# Designing a minibinder for ribosomal protein uL22

The target is large ribosomal subunit protein uL22 from the PVC group.

Target sequence: MEVIALTRNARMSAAKGRPIARACQGLKAADALKVVEFSPKKAAEIIRKTLLSAIANAKNNNGVADAANLTVKLCVFDESVRMRRYWPTARGSAHPIARRLCHCKIVLTDAKKESK

Starting binder: PSLYEMYEEAERVREILRSRLSKFGGKRMLELIKELVNMEDEELEELQEEVAKELSKEEQEKFSDFIEDNWDLLQDADDDGVADEVFDELINQ

Predicted starting complex, target first:
Amino acid sequence: MEVIALTRNARMSAAKGRPIARACQGLKAADALKVVEFSPKKAAEIIRKTLLSAIANAKNNNGVADAANLTVKLCVFDESVRMRRYWPTARGSAHPIARRLCHCKIVLTDAKKESK
Amino acid sequence: PSLYEMYEEAERVREILRSRLSKFGGKRMLELIKELVNMEDEELEELQEEVAKELSKEEQEKFSDFIEDNWDLLQDADDDGVADEVFDELINQ
Repeated sequence: MEVIALTRNARMSAAKGRPIARACQGLKAADALKVVEFSPKKAAEIIRKTLLSAIANAKNNNGVADAANLTVKLCVFDESVRMRRYWPTARGSAHPIARRLCHCKIVLTDAKKESK
Repeated sequence: PSLYEMYEEAERVREILRSRLSKFGGKRMLELIKELVNMEDEELEELQEEVAKELSKEEQEKFSDFIEDNWDLLQDADDDGVADEVFDELINQ
């Protein structure tokens, strides 16, 4: 059994999120929440939001009583489209001020269940 | 990297940003650069008009140069959750 949550188009570079996402992989959902609780980074907030959504989905939609004991099978940041914006400089030129966007995907799984 | 290493990187970004913003300009220029970092997309034209109206040509050049030189740093600081603290520290001194 797998439960998925996705946060789309977060205003953050995917590269900045990957170290924290990596730290969360393989952990129980409850433990992953603690990893992100103490970090000031935007990525931690995005992971926390996405993880709480996955826990709620498991509880409400899949009837999992102890959703916090599910395992984080996947926690990844993927790049999204960039917001392309420009700041004018001297006449005829402009400096890009592109804002990178990312998607955060979390998959929780029942670690006791084998698949064929 | 470890959580400790991520914390140390965020502190390095904070110190670099503080140093560069301290040399950037006065309160109004700092308020405008903070606004650029935090604004919604549809607000960009309004901010450009505000800069053109409120800043001298010398200040506008300095503003544009700072953006060109430091946009990646500003994004890193915002992603690390430290940018607003630095802006507010320098604006309110």

All structures here are computed, and every gain, loss or tie in binding is a prediction rather than a measurement.

## The end of binder helix 4

Q: What does D78Y do to the starting binder?

A: It brings a large predicted gain and becomes the baseline. D78 forms salt bridges with the target's K42 and R99, whereas the tyrosine lies against target R11 and K42. Elsewhere, binder L36 and M39 gain backbone hydrogen bonds to R99 and binder L3 meets target A23, while binder E40 loses its salt bridge to R11. Long basic side chains offer nonpolar stems as well as charged tips, so the ring may benefit from covering them while freeing R99 for other partners.

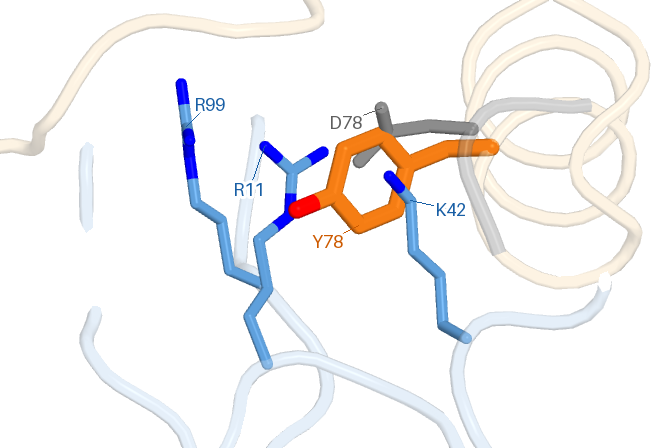
D78Y beside target R11, K42 and R99, with the old side chain gray, the new one orange and target residues blue. In every panel, a dashed line is a polar contact in that particular model; the description keeps to bonds found in a majority of the models.

Q: How does Q75E fare on the Y78 baseline?

A: The result is a predicted loss, so Q75 stays. The glutamine has a hydrogen bond to target R11 and a backbone hydrogen bond to target R100. Glutamate trades these for a salt bridge with R100, which apparently does not repay them in this setting.

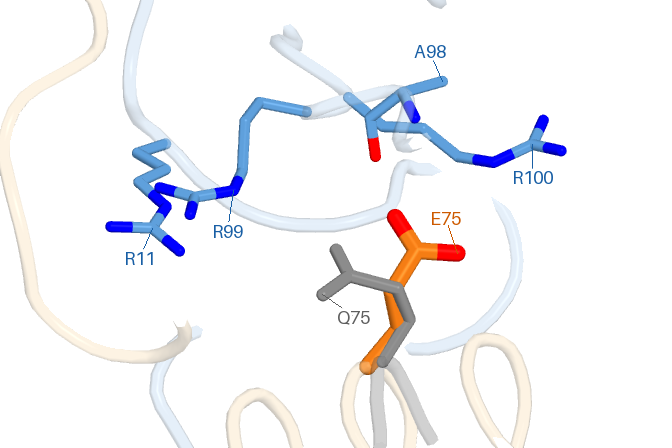
Q75E with target R11, A98, R99 and R100.

## Around target H95 and R99

Q: Earlier in helix 4, what follows from reversing a charge with E68K?

A: Predicted binding holds steady, and the baseline stands. Glutamate and lysine both rest against target H95, suggesting that this contact depends little on charge.

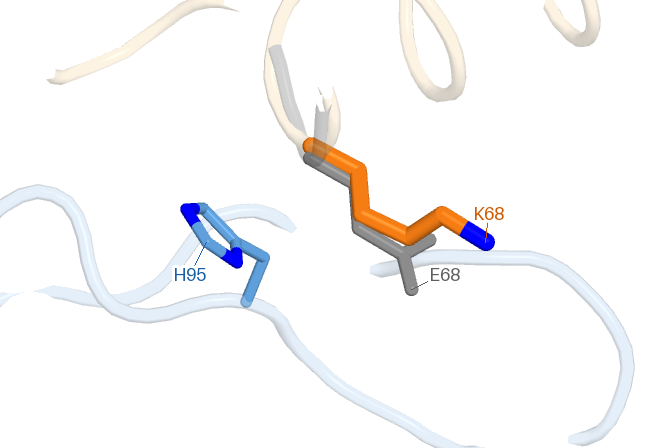
E68K next to target H95.

Q: What about M39I, in the loop between binder helices 2 and 3?

A: No real change is predicted, and M39 is kept. Isoleucine preserves the backbone hydrogen bond to target R99, a bond that needs no particular side chain. Binder D79 loses a salt bridge to target R100 at no evident cost.

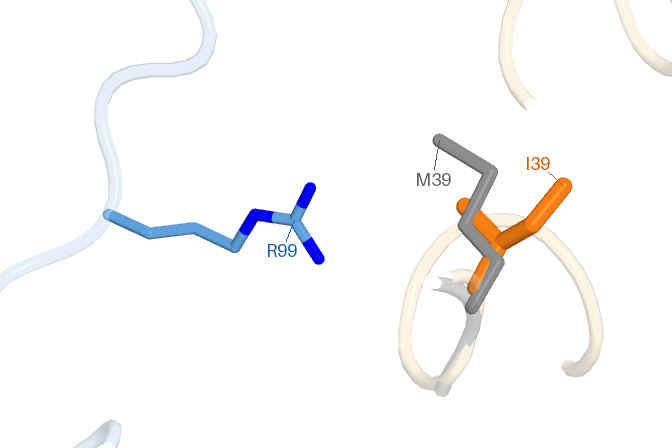
M39I next to target R99.

Q: What happens when E68L removes the charge at binder position 68?

A: The mutant ties with the baseline in the prediction and is set aside. Leucine touches target H95 as glutamate does, so a nonpolar side chain seems to serve equally well. The tie holds even though binder D76 and D79 lose salt bridges to target R100.

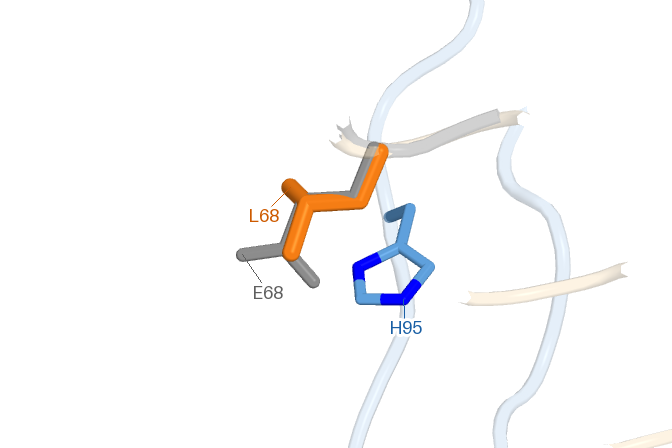
E68L next to target H95.

## The target's lysine patch

Q: What is the effect of D80W, at the tip of binder helix 4?

A: A loss is predicted, and the aspartate remains. D80 forms salt bridges with target K16 and K41; tryptophan touches both lysines but cannot pair with their charges. Binder L3 also leaves target I20 and A23, and binder Y7 loses its hydrogen bond to target S39. A new salt bridge from binder D41 to target R82 and a hydrogen bond from binder D79 to target S13 do not appear to compensate.

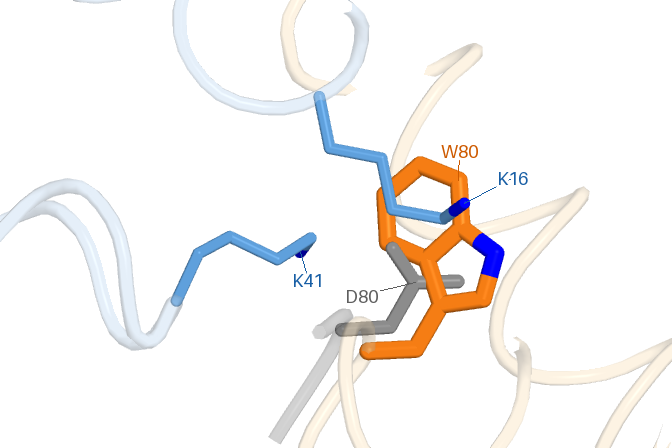
D80W with target K16 and K41.

Q: And G81F, in the binder loop that follows?

A: This mutant suffers a large predicted loss and is dropped. Glycine only grazes target P40 and K41, while phenylalanine presses against both and against K42. Binder L3 again loses target I20 and A23, and binder Y7 shifts from target S39 to P40 and the backbone of F38. The ring may displace helix 1, or the loop may need glycine's flexibility.

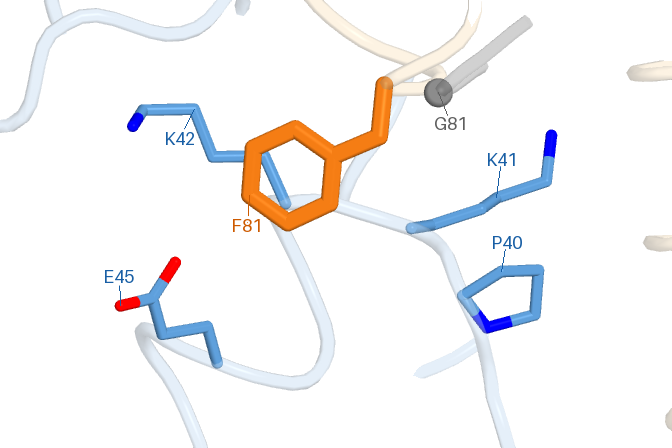
G81F among target P40, K41, K42 and E45.

## Binder helix 3 and target W87

Q: Does the isomer swap L44I make a difference?

A: Very little, by the prediction, so L44 stays. Leucine touches target R85, W87 and I97, but isoleucine, which branches closer to the backbone, keeps only I97. Binder S64 also loses its hydrogen bond to W87. The contacts do not explain why this thinner interface fares as well.

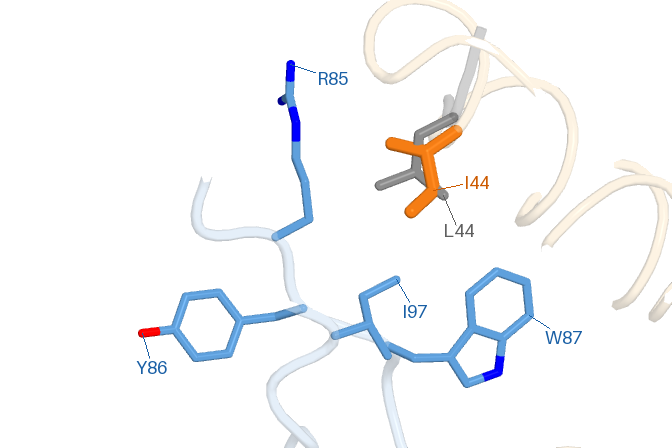
L44I with target R85, Y86, W87 and I97.

Q: What does V51R do further along that helix?

A: It produces neither a predicted gain nor a loss, and is not adopted. Valine sits against target W87, whereas arginine finds no lasting partner on the target. Binder I67 loses touch with W87 too. Other binder residues surround that tryptophan and may be enough to hold it.

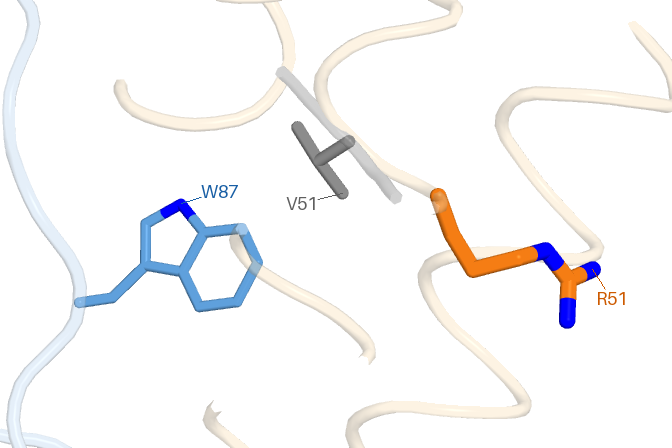
V51R near target W87.

## Binder helix 1

Q: How does the binder respond to M6D?

A: With a predicted gain, making the design with D6 and Y78 the new baseline. Methionine lies against target P19, I20 and K41. Aspartate gives up I20, keeps P19 and forms a salt bridge with K41, while binder V37 gains a backbone hydrogen bond to target R99. Matching the lysine's charge probably matters more here than methionine's wider nonpolar contact.

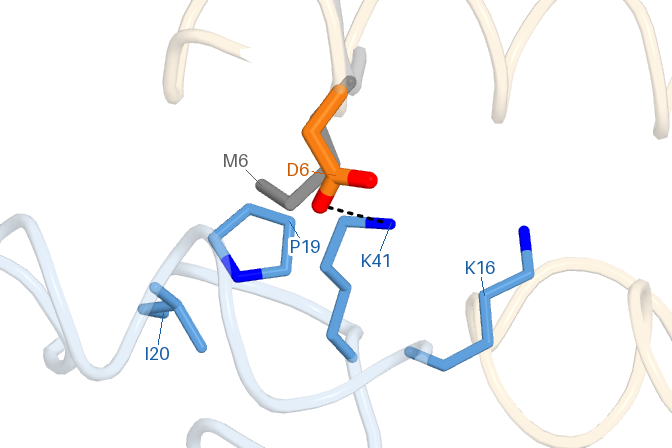
M6D with target K16, P19, I20 and K41.

## Along the target's stretch from R82 to R100

Q: On this baseline, what comes of the polar substitution L44Q?

A: Predicted binding is essentially unchanged, and leucine is retained. Where leucine touches target R85, W87 and I97, glutamine keeps W87 and forms hydrogen bonds with R85 and the backbone of Y86. Binder S64 loses its hydrogen bonds to W87 and the backbone of target P88, so the new bonds may simply offset what is lost.

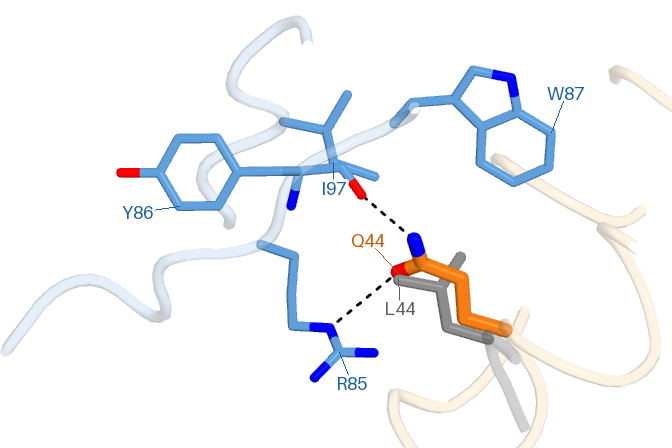
L44Q with target R85, Y86, W87 and I97.

Q: How does Q75E fare now that D6 is present?

A: This time the prediction is a tie, and Q75 again stays. In this baseline the glutamine merely brushes target R99 and R100. Glutamate is just as loosely engaged with those residues and with target R11 and A98, and binder M39 loses a backbone hydrogen bond to R11. The earlier penalty may be absent because Q75 no longer has hydrogen bonds to give up.

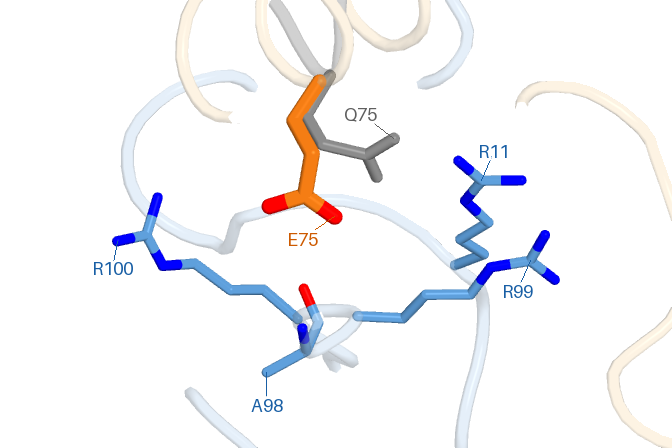
Q75E in the D6 background, with target R11, A98, R99 and R100.

Q: What does the shorter side chain of M39V do?

A: It leaves predicted binding level and is not carried forward. M39 has backbone hydrogen bonds to target R11 and R99, and valine keeps only the latter. Binder V37 and D41 also lose backbone hydrogen bonds, to target R99 and R85 respectively. As with isoleucine, the link from position 39 to R99 survives, though the contacts leave it unclear why the losses cost so little.

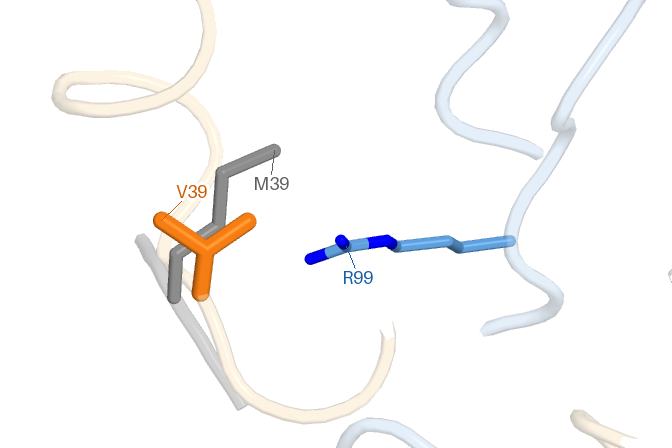
M39V next to target R99.

Q: What about E68K in the D6 background?

A: Once more there is no predicted shift, and the baseline is unchanged. Lysine takes over glutamate's contact with target H95. Acidic, basic and nonpolar residues have all served here, perhaps because each supplies a carbon chain to lean on the ring.

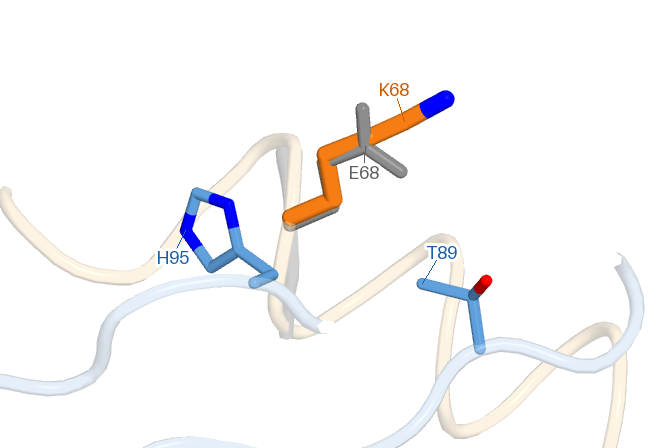
E68K with target T89 and H95.

Q: What happens when D41N neutralizes the start of binder helix 3?

A: The two designs come out even in the prediction, so D41 is kept. Asparagine gives up the salt bridge with target R82 but retains the backbone hydrogen bond to R85 and settles against target M83 and R85. That added contact may balance the lost charge pair.

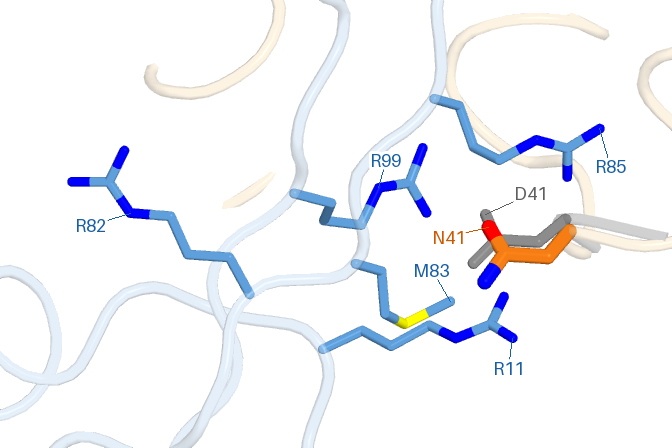
D41N with target R11, R82, M83, R85 and R99.

Q: What does a tryptophan do in binder helix 4, through E61W?

A: It makes no appreciable difference to predicted binding and is left out. Both side chains touch only target A90, so the larger ring finds no additional partner. Binder M39 and D41 lose backbone hydrogen bonds to target R11 and R85 respectively, without an evident penalty.

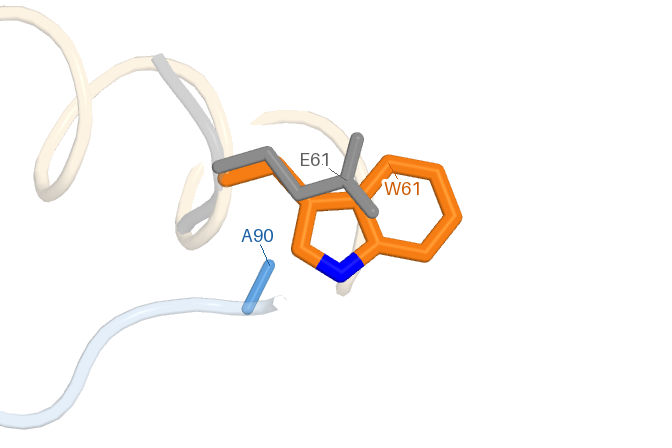
E61W next to target A90.

## What this target wants from a binder

The best design carries D78Y and M6D. It shows a large predicted gain over the start, and its interface is modelled with confidence.

Final binder: PSLYEDYEEAERVREILRSRLSKFGGKRMLELIKELVNMEDEELEELQEEVAKELSKEEQEKFSDFIEDNWDLLQDAYDDGVADEVFDELINQ

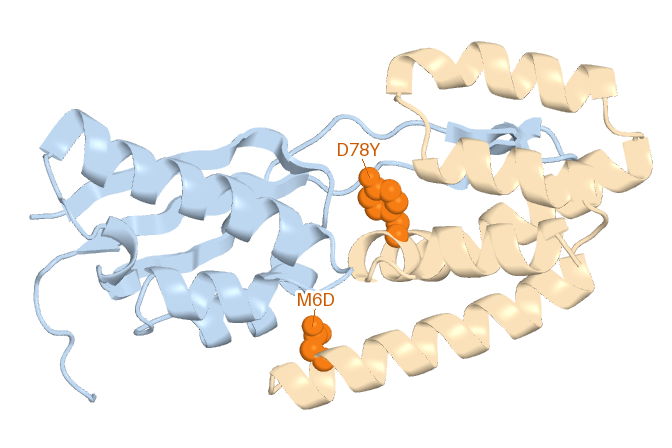
The final complex, with the target pale blue, the binder pale orange and the side chains that differ from the start as orange spheres.

The predictions favor treating the target's basic residues individually. At binder position 78, beside target K42, they prefer tyrosine to aspartate. At binder positions 6 and 80 they prefer aspartates, which both pair with target K41, while D80 also reaches K16. Binder position 81 does much better as glycine than as phenylalanine.

In the model, target W87 is enclosed by the largely nonpolar binder residues L36, L44, L47, Q48, V51, F63 and I67. Binder W71 covers target I97, binder D79 engages target M12, S13, K16 and K42, and binder L36, V37 and M39 make backbone hydrogen bonds to target R99. Many of these positions are never varied, so their side-chain needs are inferred from structure alone. Binder positions 39, 41, 44, 51, 61 and 68 tolerate the substitutions tried but gain nothing from them.

The predictions argue against bulky aromatics at binder positions 80 and 81, both of which come with binder L3 and Y7 losing their usual contacts. They also give no support to adding an acid merely because arginines are near: glutamate at binder position 75 is neutral at best.